# A nanobody interface on a clan AA aspartic protease

Target, a clan AA aspartic protease from Armatimonas sp. (possibly a single domain of it): MRISGSVSALSAEVTLSLVLSAGNRRDVAFVVDTGFLGALALPEADLERLGWRVFGQTEATLADGSSCTTLVYEARVAWGEGVLRVAALAMGDRPLLGTALLEECHLGIDFTEGGTVQITPLTR

Starting nanobody (VHH): QVQLQESGGGLVQPGGSLTLSCAASGYTISYDAMGWFRQAPGKENEGVAAISHGGSSTTYADSVKGRFTISRDNAKDTVYLRMNSLKPEDTAIYYCASNALFYGPNFRAEYWGQGTQVTVSS

The site lay mostly on the target's strands, which presented hydrophobic side chains such as F55, V72, L84 and L89 alongside charged E74, R76 and R85. Loops supplied E81, E103 and E104. Residues are numbered sequentially along each chain, without an antibody numbering scheme.

All structures and binding effects described here were predicted by computer, not measured at the bench. Each candidate was compared with the parent, the best design up to that point. Mutations always refer to the nanobody.

## The three CDRs on the target's surface

Candidate 1 combined Y31H, S52N and Y103V, and the result was a large predicted loss. In the parent, Y31 of CDR1 lay against target E81, G82 and L84, S52 of CDR2 hydrogen-bonded to target E103, and Y103 of CDR3 covered target T58, V72, A87 and L89. The candidate could not be placed reliably. Shrinking both tyrosines may have removed too much contact surface, but no single mutation could be blamed.

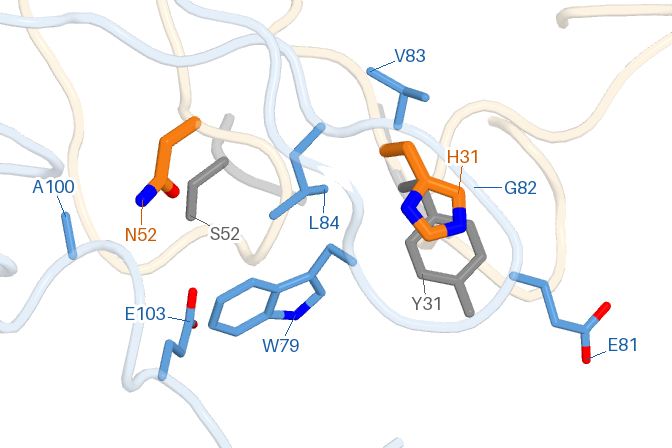
Y31H and S52N near target E81, L84 and E103, with old side chains gray, new ones orange and target residues blue. Each close-up shows one of several predicted models, with close polar atoms joined by dashes; the text follows the consensus of the predictions, so the two can differ.

With Y31V and L101R, candidate 2 was predicted to bind far more weakly. Its position on the target became uncertain. The nanobody's L101 had nestled among target F55, E74, R85, V86 and A87. Arginine brought length and charge to that partly hydrophobic spot, plausibly a poor fit beside R85, while valine lacked the reach of Y31.

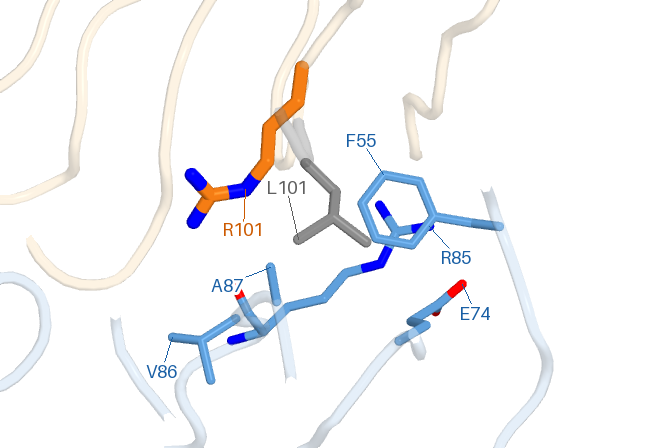
L101R laid onto the parent's pose, with target F55, E74, R85, V86 and A87.

Candidate 3, carrying H53R and N106Y, produced a predicted gain. The new R53 kept histidine's contact with target L84 and added a hydrogen bond to the backbone of target L101. Y106 gave up asparagine's hydrogen bond to the target Q57 backbone and instead lay along F55, G56 and Q57, while the nanobody's Y103 also reached F55. The new bond, the broader aromatic cover or both could have helped. This became the parent.

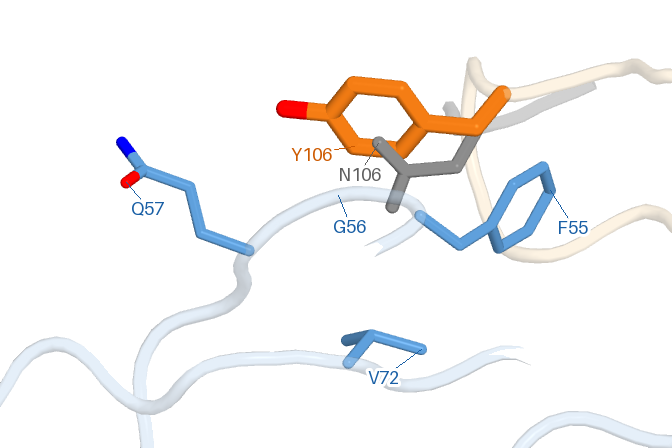
N106Y beside target F55, G56 and Q57.

Y103W and A109G left the modelled interaction essentially unchanged in candidate 4. Tryptophan preserved the tyrosine's contacts, reached target G38 and hydrogen-bonded to target T58, but the nanobody's R53 lost touch with target L84. Position 109 only grazed target R85 either way. The patch appeared to accommodate a larger ring with no net benefit, and the parent was retained.

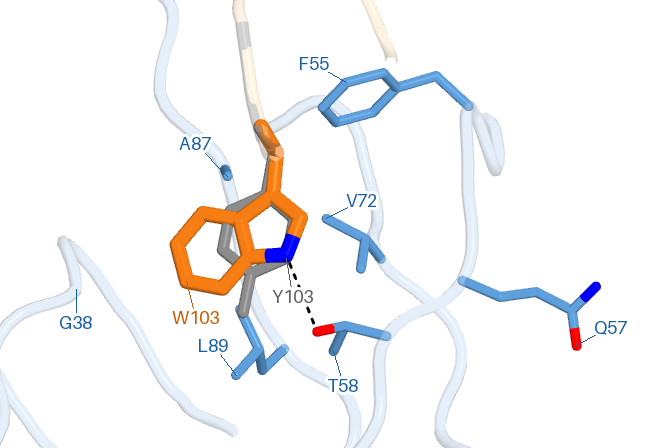
Y103W among target G38, F55, T58, V72, A87 and L89.

## The E103 loop and the F55 patch

Candidate 5 introduced G54P and R108S and underperformed in silico. Proline has no backbone NH, and the hydrogen bond from position 54 to target E103 disappeared, as did those made by the nanobody's R53 and G55. Serine 108 bonded to target E74 and R85 but left F55, which arginine had touched. New CDR2 contacts with target E103 and E104 apparently did not compensate.

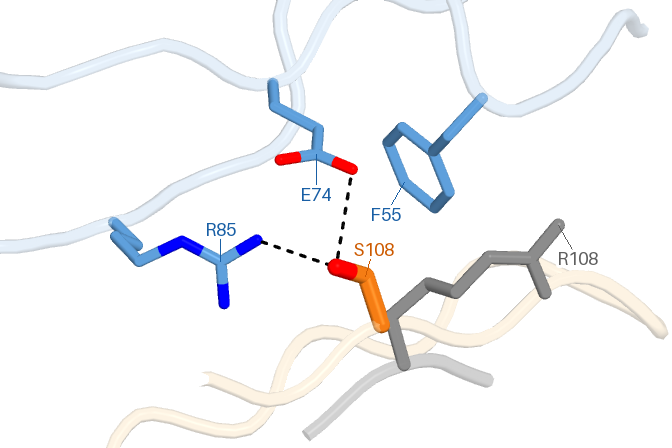
R108S with target F55, E74 and R85.

Together, S56G and Y106N were predicted to diminish binding in candidate 6. Glycine kept the backbone hydrogen bond to target E103 but lost serine's side-chain interactions with it. Asparagine regained its bond to the target Q57 backbone, while the nanobody's Y103 lost contact with target F55. Thinner coverage of either patch could account for the result.

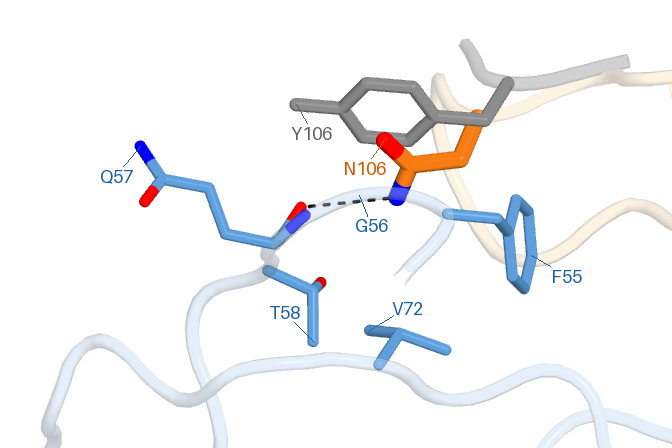
Y106N alongside target F55, G56 and Q57.

For candidate 7, F102L with R108Q, the modelled interaction got much weaker. F102 had only brushed target F55, and leucine made no persistent contact. Glutamine 108 stayed against F55 and hydrogen-bonded to target R85. These modest differences did not explain so large a loss.

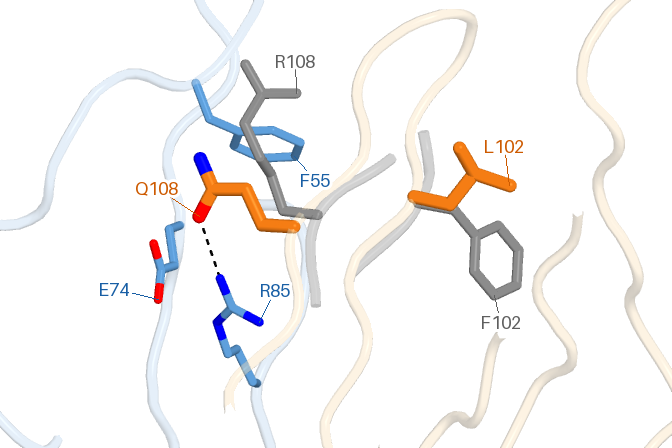
R108Q and F102L near target F55, E74 and R85.

Candidate 8 brought together Y31D, L101Y and F107H and underperformed badly in silico. No dependable binding arrangement emerged. Aspartate replaced a ring that had rested on target W79, G82 and L84, and put a negative charge near E81. Tyrosine may have been too bulky for the leucine's niche, whereas F107 had only skimmed target F55.

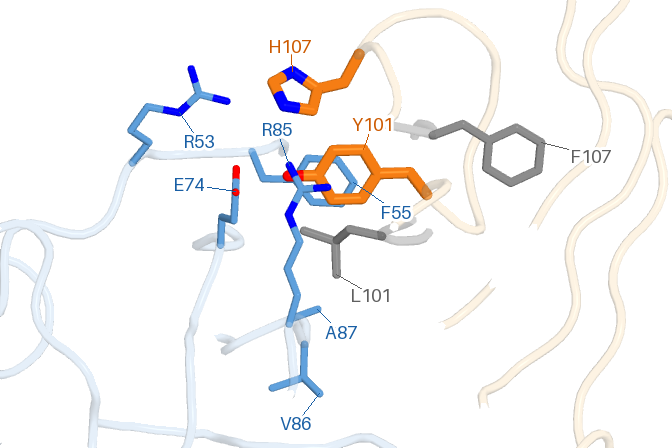
L101Y and F107H superimposed on the parent's pose, near target R53, F55, E74 and R85.

A large predicted loss followed G54D and Y106S in candidate 9. The complex was too uncertain for its contacts to be read. The nanobody's G54 had bonded to target E103 through its backbone, so an aspartate there would probably face repulsion. Serine was also too small to span target F55 to Q57 as tyrosine had.

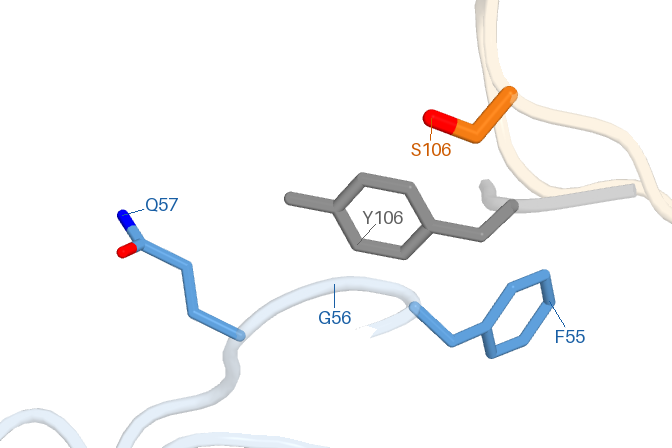
Y106S overlaid on the parent's pose, with target F55, G56 and Q57.

## CDR1 and the other loops around the site

Candidate 10 had one mutation, S30K, and was predicted to bind more tightly. Neither serine nor lysine made lasting contact with the target, so the contacts offered no explanation. Longer-range attraction to acidic target residues, or an effect on CDR1 shape, was conceivable. K30 was carried into the new parent.

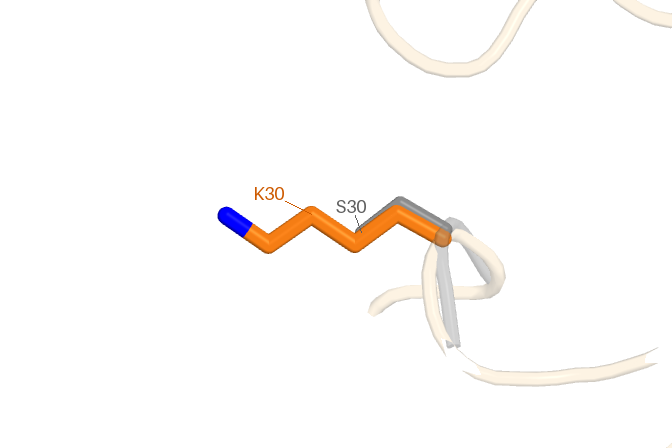
S30K, with no target residue close enough to be drawn.

In candidate 11, Y31Q and S56N gave a predicted loss. Y31 had lain against target W79, E81, G82 and L84 and hydrogen-bonded to the E81 backbone; glutamine merely grazed G82 and L84. Asparagine 56 kept serine's interactions with target E103 and added a hydrogen bond to E104. The missing ring therefore seemed the likelier cause.

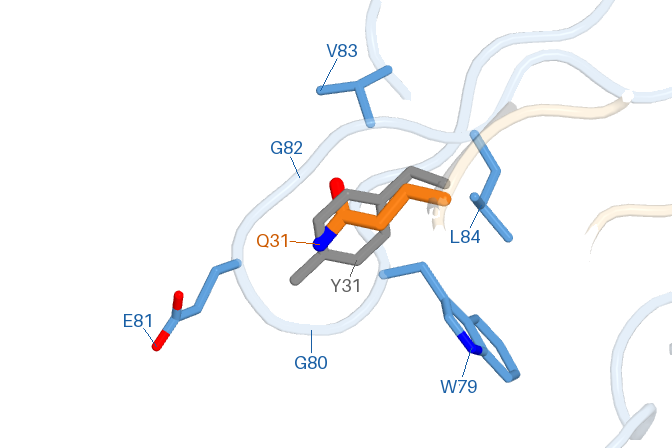
Y31Q beside the target segment from W79 to L84.

R53Y, G54Y and Y103N were predicted to diminish binding sharply in candidate 12. The nanobody had no well-defined placement. The mutations removed the arginine that bonded to target L101, put a bulky ring where glycine had approached target E103, and left a small polar group to cover target V72, A87 and L89. Any of these could have contributed.

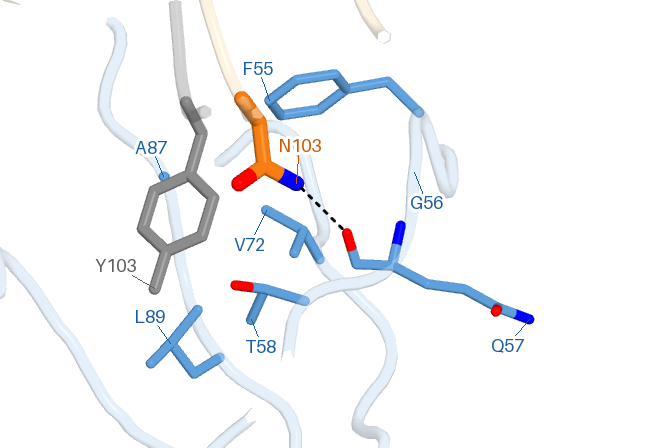
Y103N with target F55, T58, V72, A87 and L89.

## The charged residues bordering the strands

Candidate 13, with S56V, N99D and F107W, outperformed the parent in silico. Valine lost serine's side-chain hydrogen bond to target E103 but kept the backbone one and rested against both E103 and E104. D99 retained its backbone bond to target R85 and formed a salt bridge with R76, replacing one from the nanobody's E110. W107 lightly touched target F55, and the nanobody's R108 no longer sat near the like-charged target R53. Better charge pairing was a plausible contributor, though no mutation was isolated. All three passed into the new parent.

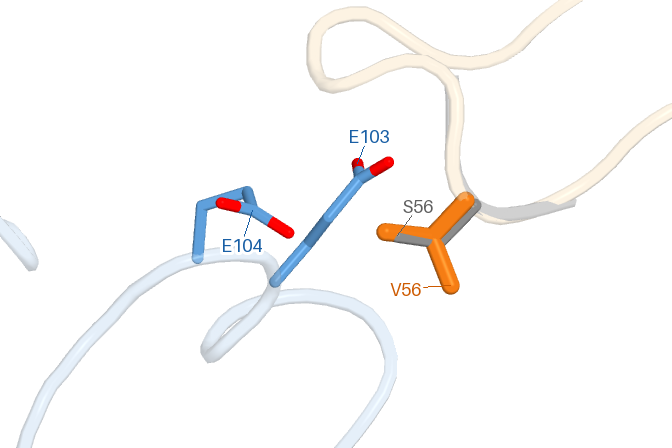
S56V next to target E103 and E104.

The modelled interaction got weaker with Y31V, G54K and R108K, candidate 14. Valine retained only the contact with target L84. Lysine 54 lay against target E103 and E104, but neighbouring G55 lost its bond to E103. Lysine 108 gained a salt bridge with target E74 while approaching positive R53 and R85 on the target, which may have offset the attraction. Because V31 still allowed a defined complex here, L101R became the stronger suspect in candidate 2, although the parents differed.

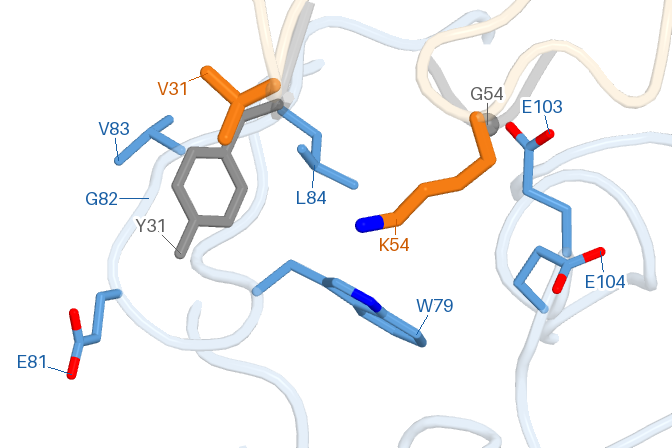
Y31V and G54K with target W79, E81, L84, E103 and E104.

Candidate 15 carried V56N, L101F and E110Y and was predicted to bind much more weakly. Phenylalanine touched the same target residues as leucine, while asparagine lost contact with target E104. Tyrosine 110 exchanged a salt bridge with target R85 for hydrogen bonds to target R53 and E74. The nanobody's D99 switched its salt bridge from R76 to R85 and lost its backbone bond, and Y103 left target F55. A bulkier ring at 101 or the lost charge at 110 may have unsettled CDR3.

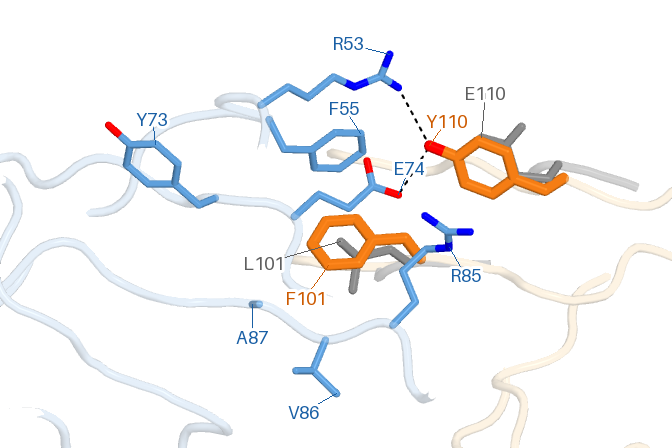
L101F and E110Y among target R53, F55, E74 and R85.

V56S, Y106N and R108L led to a large predicted loss for candidate 16. Serine hydrogen-bonded to target E103 and E104, asparagine traded tyrosine's broader contact for a bond to the target Q57 backbone, and leucine still touched target F55. Added hydrogen bonds did not rescue the combination, and the contacts left the size of the loss unexplained.

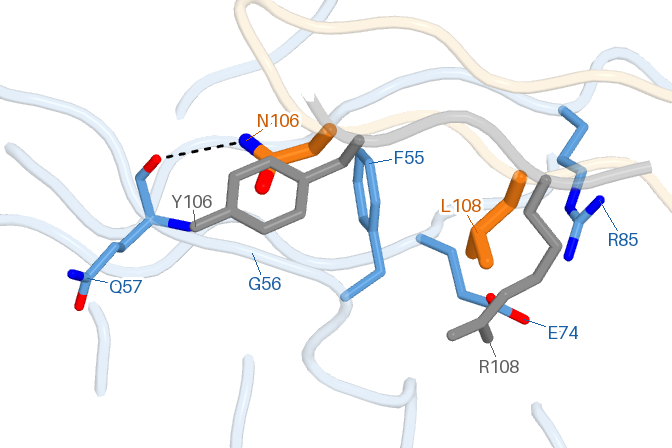
Y106N and R108L near target F55, G56, Q57, E74 and R85.

On its own, A100V made candidate 17 underperform in silico. Both alanine and valine made only glancing contact with target R85, but the nanobody's R108 again came near the like-charged target R53. The branched side chain may have nudged CDR3 into a less favorable arrangement.

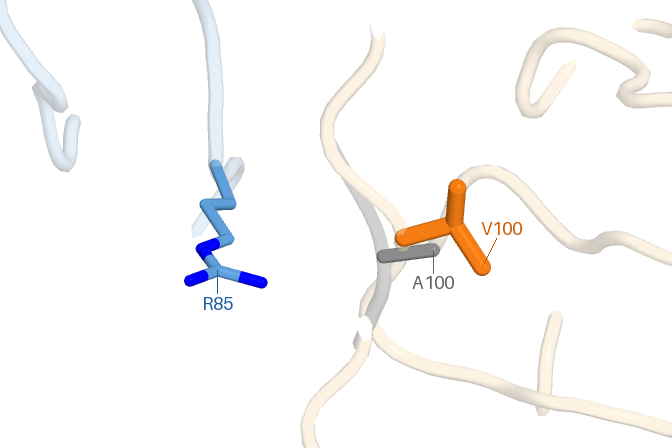
A100V beside target R85.

## The interface as a whole

The best design was candidate 13, carrying S30K, H53R, S56V, N99D, N106Y and F107W. It was predicted to bind far more tightly than the starting nanobody, with a confidently modelled interface.

Final nanobody: QVQLQESGGGLVQPGGSLTLSCAASGYTIKYDAMGWFRQAPGKENEGVAAISRGGVSTTYADSVKGRFTISRDNAKDTVYLRMNSLKPEDTAIYYCASDALFYGPYWRAEYWGQGTQVTVSS

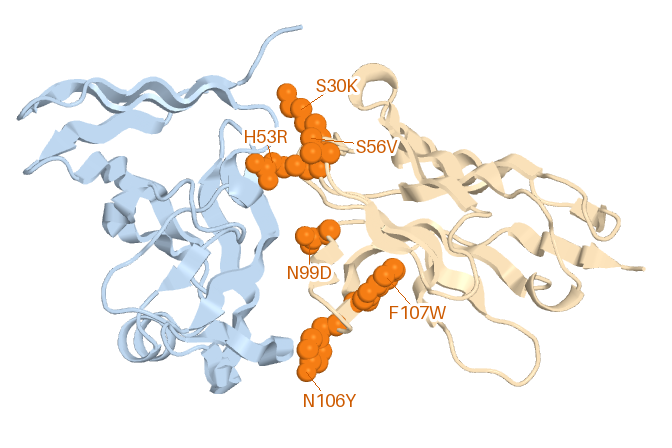
The final complex, with the target pale blue, the nanobody pale orange and side chains differing from the start as orange spheres.

The predictions favored broad aromatic side chains on the target's strands: tyrosine at nanobody position 31 against target W79 to L84, tyrosine or tryptophan at 103 over V72, A87 and L89, and tyrosine at 106 along F55 to Q57. At position 101 they favored leucine, between target F55 and R85 to A87.

In CDR2, the favored arrangement held target E103 through S52 and the backbones of G54, G55 and V56, with R53 reaching the backbone of target L101. In CDR3, it paired acidic D99 and E110 with target R76 and R85 and kept R108 against F55. Lysine at 30 and alanine at 100 were preferred despite little or no direct contact, and only these two preferences were tested singly.

With that caution, the predictions argued against shrinking the interface tyrosines, enlarging positions 54, 100 or 101, replacing R108, or giving up broad side-chain contact for an extra hydrogen bond.